The target was the replicative DNA helicase from Bacillota, possibly a single domain of it.

Target sequence: MQYTDAEAALIGGLISTYFFQPAVSASLKDAYSRVLEHLHQNALTSSDLQQIRKAVNFLMPMCQANRQTQRELMGVNARTTALLNGSR

Starting antibody Fv, with the heavy and light chains each numbered sequentially: VH: EVQLVQSGAEVKKPGSSVKVSCKASGGSFRLYGISWVRQAPGQGLEWMGVILINFGSTLYAQKFQGRVTITADESTSTAYMELSSLRSEDTAVYYCARQKFHGAILYTDYWGQGTLVTVSS VL: NFMLTQPHSVSESPGKTVTISCTRSSGSIGRFYVQWYQQRPGSAPTTVIYENNKRLSGVPDRFSGSIDSSSNSASLTISGLKTEDEADYYCQSSDTPYIRWVFGGGTKLTVL

Predicted structure:
Amino acid sequence: MQYTDAEAALIGGLISTYFFQPAVSASLKDAYSRVLEHLHQNALTSSDLQQIRKAVNFLMPMCQANRQTQRELMGVNARTTALLNGSR
Amino acid sequence: EVQLVQSGAEVKKPGSSVKVSCKASGGSFRLYGISWVRQAPGQGLEWMGVILINFGSTLYAQKFQGRVTITADESTSTAYMELSSLRSEDTAVYYCARQKFHGAILYTDYWGQGTLVTVSS
Amino acid sequence: NFMLTQPHSVSESPGKTVTISCTRSSGSIGRFYVQWYQQRPGSAPTTVIYENNKRLSGVPDRFSGSIDSSSNSASLTISGLKTEDEADYYCQSSDTPYIRWVFGGGTKLTVL
């Protein structure tokens, strides 16, 4: 089991849009850059999955004006839960 | 087969704006980014910016910040690039490019045919 | 910010092998994937190599890409040169944020 192409694109777009802002610390930018690299390589760890969940939960309220995107991010959270459970 | 078809050549006066379209056919439009790249006569490729279709979010090269607007219309699978306050040095061929988006945007798999914009007084 | 430096031109005879270099000024070449584009005169660019060393579908296997961490550079190698390979070649890479792109200055390949 892995993220769908649409889910992966949402994760990449979310992180690229919001986590690479000037106010974000260099260390946090670097951490999320590695998450994106692992996502591309289909090599996500449990730590990566937790970071993705944190990003989605932090940013989901900001997407109130776009109900389709918010609904899609809820789907990402459900997939993340399934992936974390499958790693056990 | 994926195809990116751009609008036709334009001749513009300094100070005006131009809006170039890029229509994608085949494949899913929402899964990708669309970048815009320009090439002045005899010069190299210069990245202008990208739109991430799922979010409608954009990132522009610093050089073009404030003058470029990139948009997309999912219902027509069409991206647009508008460049304002045109100057003669904006004379170039403008390309759209589809970005395969998985994690970080890694590469362009398809290019549009290019749109020549000539800015002359 | 970083730059990608390419030789302005290279030339070689048909049937021979040419290598085009692309040196990154800062940040590790090994961390940020390199793409290579071919642009024949009067045409739009086309993608030849992505992710350092992967050929796009339909690209002949005589095109190959590599990176070298010690010189912080990437290379496009074209073996068995054909006259149709005469084109401009651009490398491209990124940094953080990955969606911000930088192109090399381009290399004109002449096949004599």
């Amino acid at each position: 089991m892995q993220y769908t192409d649409a889910e992966a694109a949402l994760i990449g777009g979310l992180i690229s849009t919001y986590f690479f802002q000037p106010a974000v610390s260099a260390s946090l930018k670097d951490a999320y850059s590695r998450v994106l690299e692992h996502l591309h390589q289909n090599a996500l760890t449990s730590s990566d999955l937790q970071q993705i969940r944190k990003a989605v939960n932090f940013l989901m309220p900001m997407c109130q004006a776009n109900r389709q995107t918010q609904r899609e991010l809820m789907g990402v959270n459900a997939r993340t839960t399934a992936l974390l459970n499958g790693s056990r | 087969e994926v195809q990116l078809v751009q609008s036709g050549a334009e001749v513009k006066k300094p100070g005006s704006s131009v809006k170039v379209s890029c229509k994608a056919s085949g494949g899913s439009f929402r899964l990708y980014g669309i970048s815009w790249v320009r090439q002045a006569p005899g010069q190299g490729l210069e990245w202008m910016g990208v739109i991430l279709i799922n979010f409608g979010s954009t990132l522009y090269a610093q050089k073009f910040q404030g003058r470029v607007t990139i948009t997309a219309d999912e219902s027509t699978s069409t991206a647009y690039m508008e460049l304002s306050s045109l100057r003669s040095e904006d004379t170039a061929v403008y390309y759209c490019a589809r970005q395969k988006f998985h994690g970080a945007i890694l590469y362009t798999d398809y290019w549009g045919q290019g749109t020549l914009v000539t800015v002359s007084s | 910010n970083f730059m990608l430096t390419q030789p302005h031109s290279v030339s070689e005879s048909p049937g021979k092998t040419v290598t085009i270099s692309c040196t990154r000024s800062s940040g590790s070449i090994g961390r940020f994937y390199v793409q290579w584009y071919q642009q024949r005169p009067g045409s739009a660019p086309t993608t030849v190599i992505y992710e350092n060393n992967k050929r796009l579908s339909g690209v002949p296997d005589r095109f190959s890409g590599s990176i070298d961490s010690s010189s912080n550079s990437a290379s496009l190698t074209i073996s068995g040169l054909k006259t149709e390979d005469e084109a401009d070649y651009y490398c491209q890479s990124s940094d953080t944020p990955y969606i911000r792109w930088v192109f090399g200055g381009g290399t004109k390949l002449t096949v004599l």

All structures and outcomes here were predicted computationally, and none was tested by experiment.

Heavy F101W + light R31F was predicted to diminish binding sharply against the starting design, which served as the reference. Heavy F101 had packed against target A9 and G13, while light R31 had formed salt bridges with target D30 and E37. The mutant could not be placed reliably on the target, and neither mutation could be blamed individually.

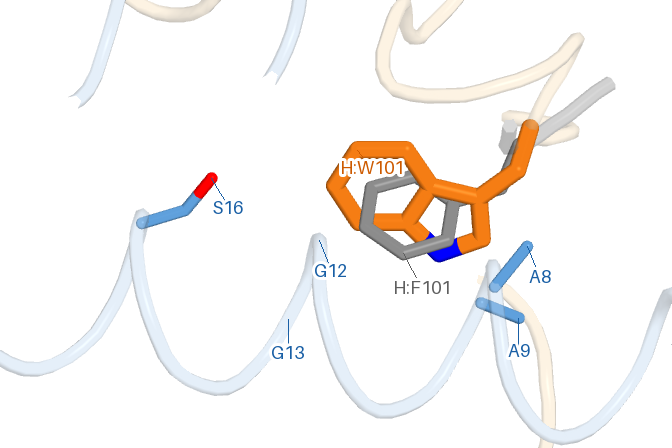
Heavy F101W beside target A9, G12 and G13, with the old side chain gray, the new one orange and target residues blue. These views use one predicted model apiece and draw its polar contacts as dashes; the text goes by what most predictions agree on, which may be fewer bonds.

Heavy G103F gave much weaker predicted binding. This CDR-H3 glycine had only grazed target A8, G12, L36 and L39. A rigid aromatic ring may have fitted poorly there, but the mutant's modelled structure was too uncertain to show it.

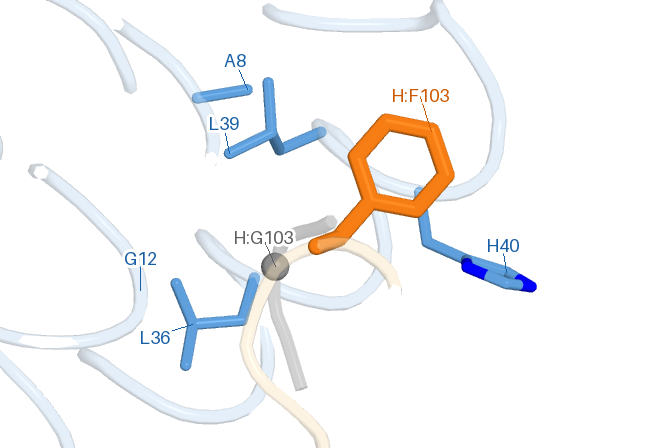
Heavy G103F among target A8, G12, L36, L39 and H40.

With light I99M, predicted binding was weaker. The CDR-L3 isoleucine had rested against target S16, and no dependable binding geometry emerged for methionine. Both are hydrophobic, so isoleucine's branched, less flexible shape may have mattered.

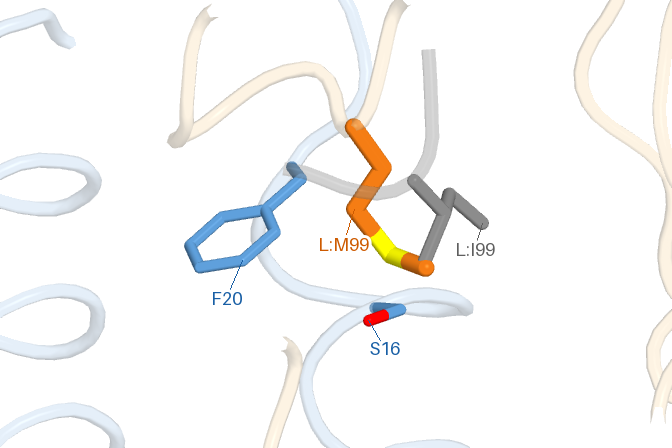
Light I99M near target S16 and F20.

Heavy S57A was predicted to diminish binding. The CDR-H2 serine had both packed against target T17 and hydrogen-bonded to it. The mutant's contacts were unresolved, but alanine lacks the hydroxyl needed for that bond, a plausible cause of the loss.

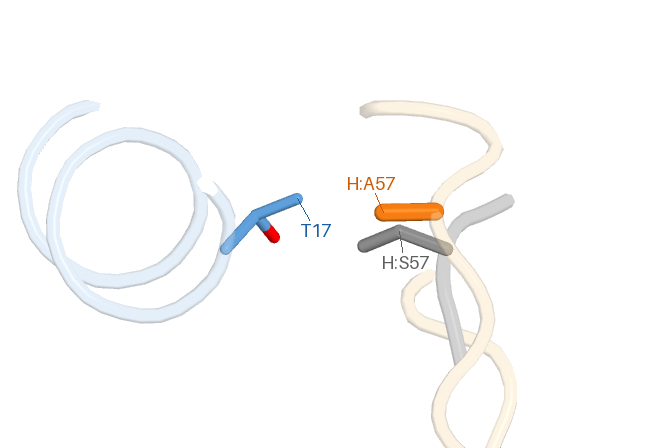
Heavy S57A next to target T17.

Heavy N54M left predicted binding about the same. The asparagine had made only glancing contact with target A9, L10 and T69, whereas methionine packed against L10. That hydrophobic contact brought no evident benefit, and the mutation was not kept.

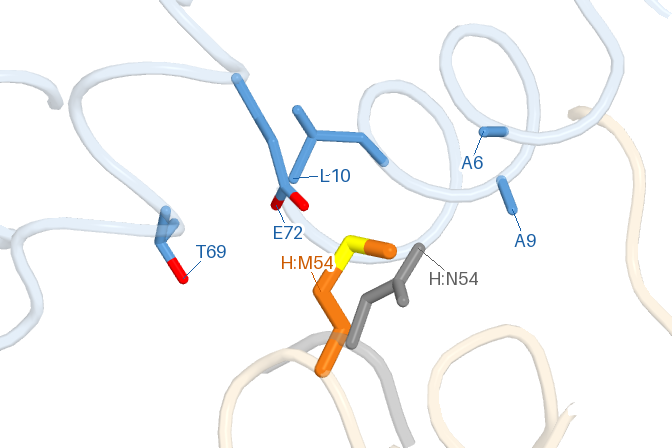
Heavy N54M with target A9, L10, T69 and E72.

For heavy S57F + light R31K, predicted binding was weaker. Phenylalanine removed the hydroxyl facing target T17. Lysine preserved the positive charge opposite target D30 and E37, though with less reach than arginine and fewer hydrogen-bond donors. Either could have contributed, and there was no trustworthy model of the complex to inspect.

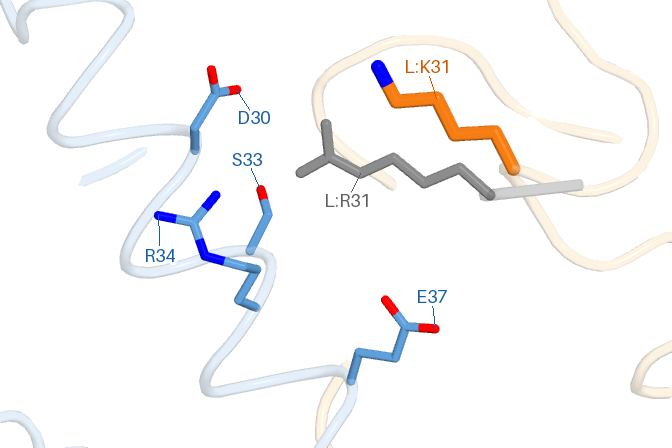
Light R31K near target D30, S33, R34 and E37.

Light R31Q + light Y33L was predicted to diminish binding greatly. These CDR-L1 mutations removed both the charge that had paired with target D30 and E37 and the ring that had lain against target H40. The antibody's placement became uncertain, and the two effects could not be separated.

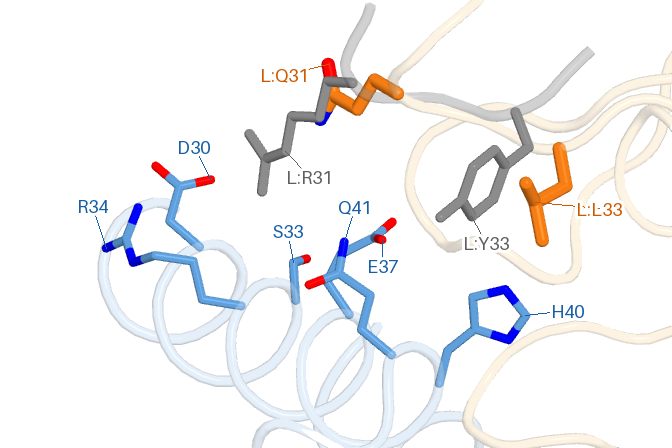
Light R31Q + light Y33L with target D30, R34, E37 and H40.

Heavy F101R + heavy G103D made predicted binding far weaker. One charge replaced the ring against target A9 and G13, and another replaced the glycine near target L36 and L39. Burying these groups without suitable partners may have been costly, although no reliable structure supported that reading. The starting design remained the reference.

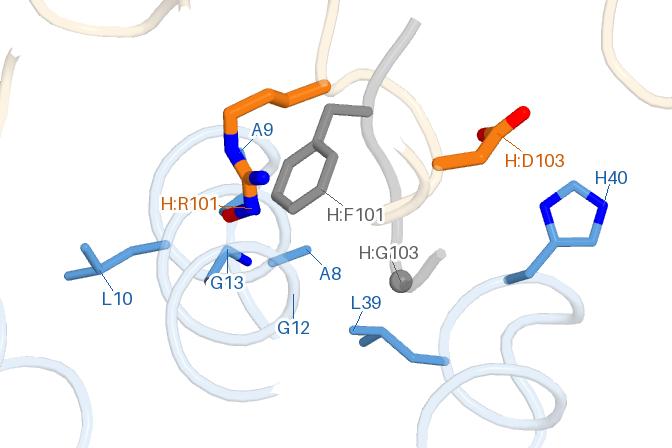
Heavy F101R + heavy G103D among target A8, A9, G13, L39 and H40.

Heavy F101W + heavy G103R was predicted to boost binding, and this mutant became the reference. Tryptophan covered target G12 as well as A9 and G13, small residues that leave a flat helix face suited to a broad ring. Arginine formed a salt bridge with target D5, hydrogen-bonded to the backbone of target Y3 and packed against target H40. Elsewhere, heavy A104 gained contact with target L39, and light Y98 lost its packing against target S33.

Size alone therefore seemed unlikely to explain heavy G103F, since arginine is also large, though flexible and able to reach polar partners. Neither mutation was tested alone, so the credit belonged to the pair.

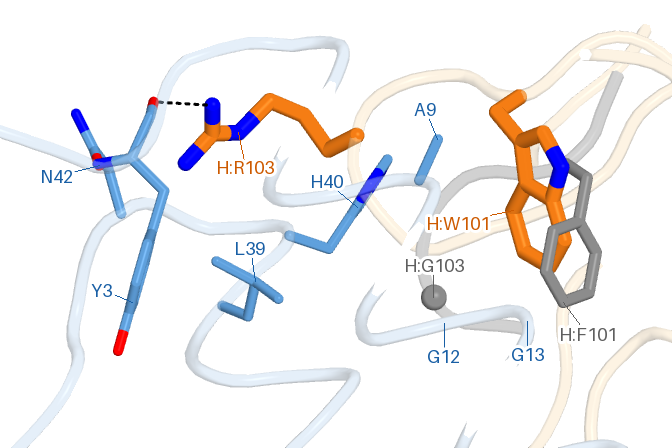
Heavy F101W + heavy G103R near target Y3, A9, G12, G13 and H40, with the old binder overlaid on the new pose.

Predicted binding was weaker with heavy R30Q + heavy L59V. In the reference, heavy R30 packed against target Q68, hydrogen-bonded to target T69 and formed a salt bridge with target E72, while heavy L59 merely brushed target F20 and Q21. Neither replacement held a steady contact. Losing the arginine seemed the likelier cause, but it was not isolated.

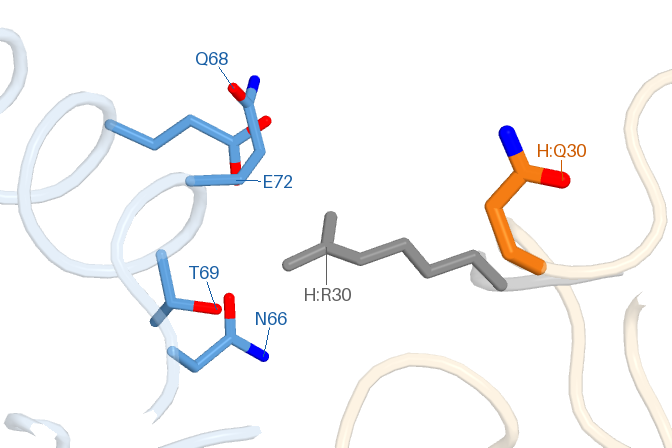
Heavy R30Q beside target N66, Q68, T69 and E72.

Light R31D was predicted to diminish binding. Arginine had bridged target D30 and E37 despite the like charge of target R34 nearby. Aspartate made no lasting contact, consistent with an acidic patch that preferred a positive partner. Heavy R103 traded its hydrogen bond to the backbone of target Y3 for one to that of H40, and light Y33 gained one to target E37, but these did not compensate.

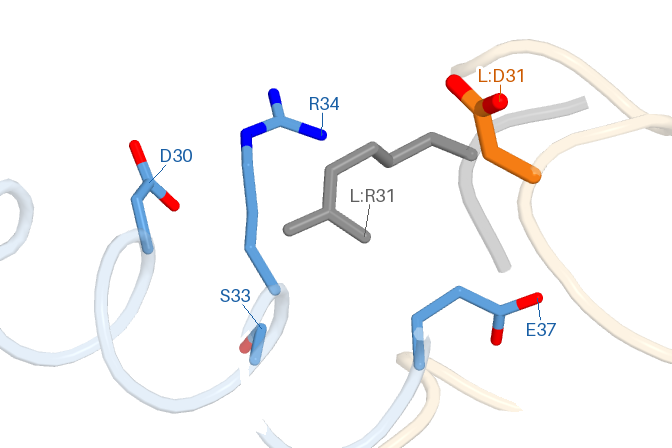
Light R31D with target D30, S33, R34 and E37.

Heavy S57H led to weaker predicted binding. Histidine still packed against target T17 but lost the hydrogen bond, and light R31 lost its salt bridge to target D30. Together with the alanine and phenylalanine mutants, this suggested that the position favored a small hydroxyl-bearing side chain.

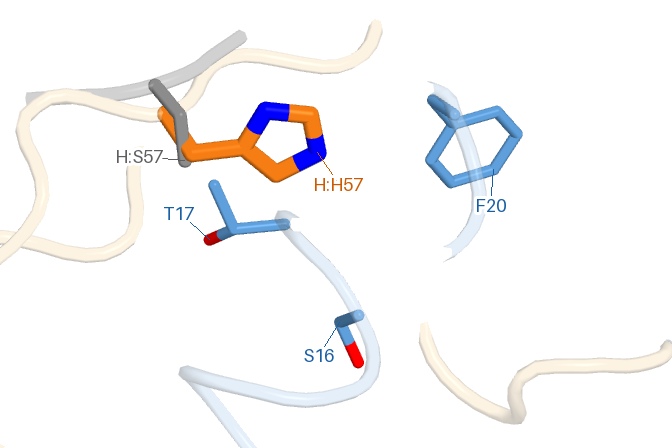
Heavy S57H near target S16, T17 and F20.

With heavy F55N + light Y33S, binding was predicted to diminish. Heavy F55 had covered a hydrophobic patch of target L10, G13 and L14, of which asparagine retained only L14. Serine gave up the tyrosine's contact with target H40. Heavy H102 and light E51 also lost their hold on that histidine, and light R31 its bridge to target D30. Shrinking both rings apparently loosened neighboring contacts, though each one's share was unknown.

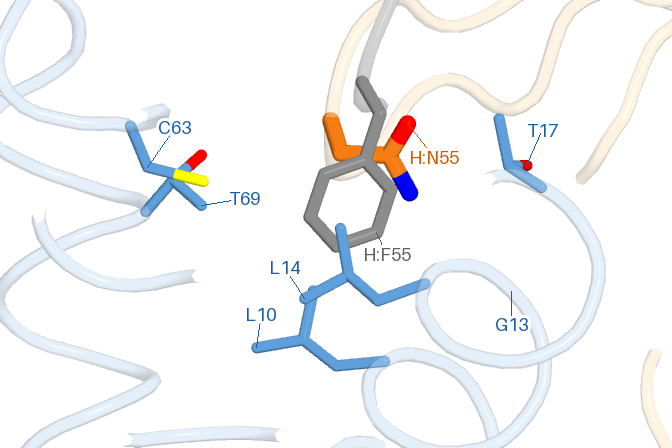
Heavy F55N among target L10, G13, L14 and T17.

Heavy R103G + light I99Q produced far weaker predicted binding. Returning to glycine removed the contacts with target Y3, D5 and H40, leaving only a faint touch on target A8 and A9. Glutamine did not maintain the isoleucine's packing against target S16, and a new contact between light P97 and target S33 did not offset the losses. This fitted an important role for heavy R103, although light I99 had also been sensitive to mutation.

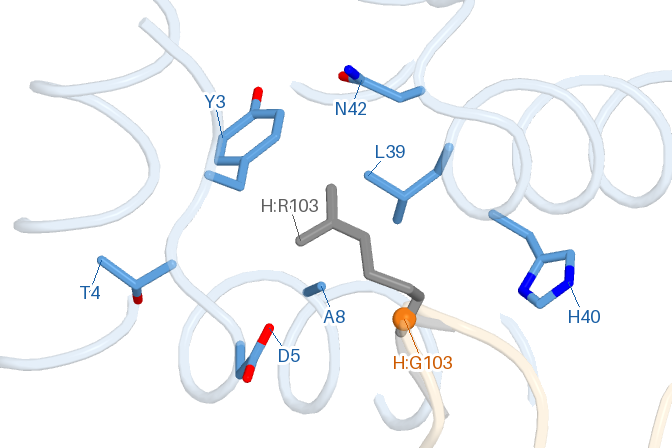
Heavy R103G with target Y3, D5, A8, H40 and N42.

Heavy I105L gave stronger predicted binding and was carried into the reference. Both isomers packed against target H40, so the local contacts did not explain the gain. Light Y98 regained its packing against target S33, perhaps reflecting a small adjustment in how the loops sat.

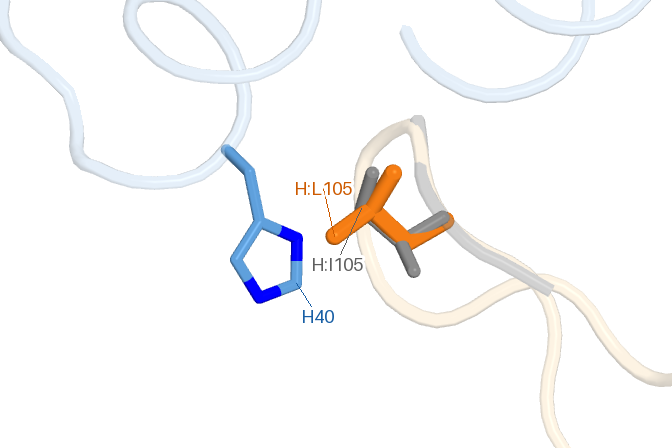
Heavy I105L next to target H40.

Heavy N54R was predicted to boost binding and was also kept. The reference asparagine hydrogen-bonded to target T69, whereas arginine formed a salt bridge with target E72. Methionine had made no clear difference here, albeit in the starting design, which suggested that charge mattered more than length alone.

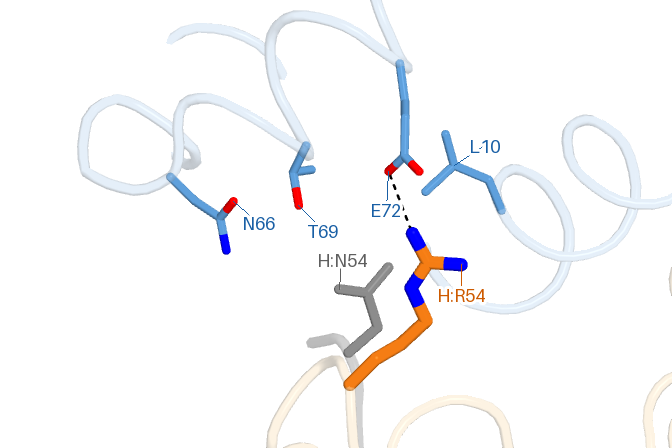
Heavy N54R beside target L10, N66, T69 and E72.

The best design overall carried heavy N54R + heavy F101W + heavy G103R + heavy I105L, with the light chain unchanged. Its predicted binding was far stronger than that of the start, and its interface was modelled with confidence.

Final sequence: VH: EVQLVQSGAEVKKPGSSVKVSCKASGGSFRLYGISWVRQAPGQGLEWMGVILIRFGSTLYAQKFQGRVTITADESTSTAYMELSSLRSEDTAVYYCARQKWHRALLYTDYWGQGTLVTVSS VL: NFMLTQPHSVSESPGKTVTISCTRSSGSIGRFYVQWYQQRPGSAPTTVIYENNKRLSGVPDRFSGSIDSSSNSASLTISGLKTEDEADYYCQSSDTPYIRWVFGGGTKLTVL

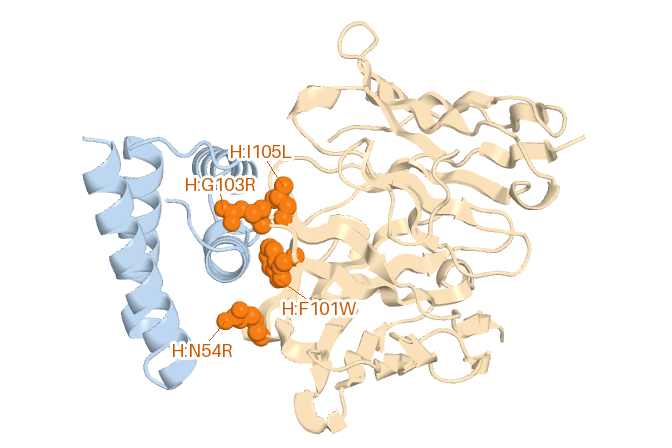
The whole final complex, with the target pale blue, the binder pale orange and side chains that differ from the start as orange spheres.

Overall, the predictions favored aromatic rings on the target's nonpolar helix face, with heavy W101 over target A9, G12 and G13, and heavy F55 against target L10, G13 and L14. They favored arginines opposite the acidic sites: heavy R103 at target D5, heavy R54 at target E72, and light R31 at target D30 and E37. Target H40 was a hub, packed by heavy H102, R103 and L105 and light Y33, and hydrogen-bonded by light E51. Target T17 was best matched by the small hydroxyl of heavy S57.

The predictions argued against reversing the charge at light 31, removing the hydroxyl at heavy 57, placing phenylalanine at heavy 103 or exchanging light I99 for methionine. On the less direct evidence of paired mutations, they also disfavored shrinking heavy F55 or light Y33, neutralizing heavy R30 or light R31, and combining arginine at heavy 101 with aspartate at heavy 103.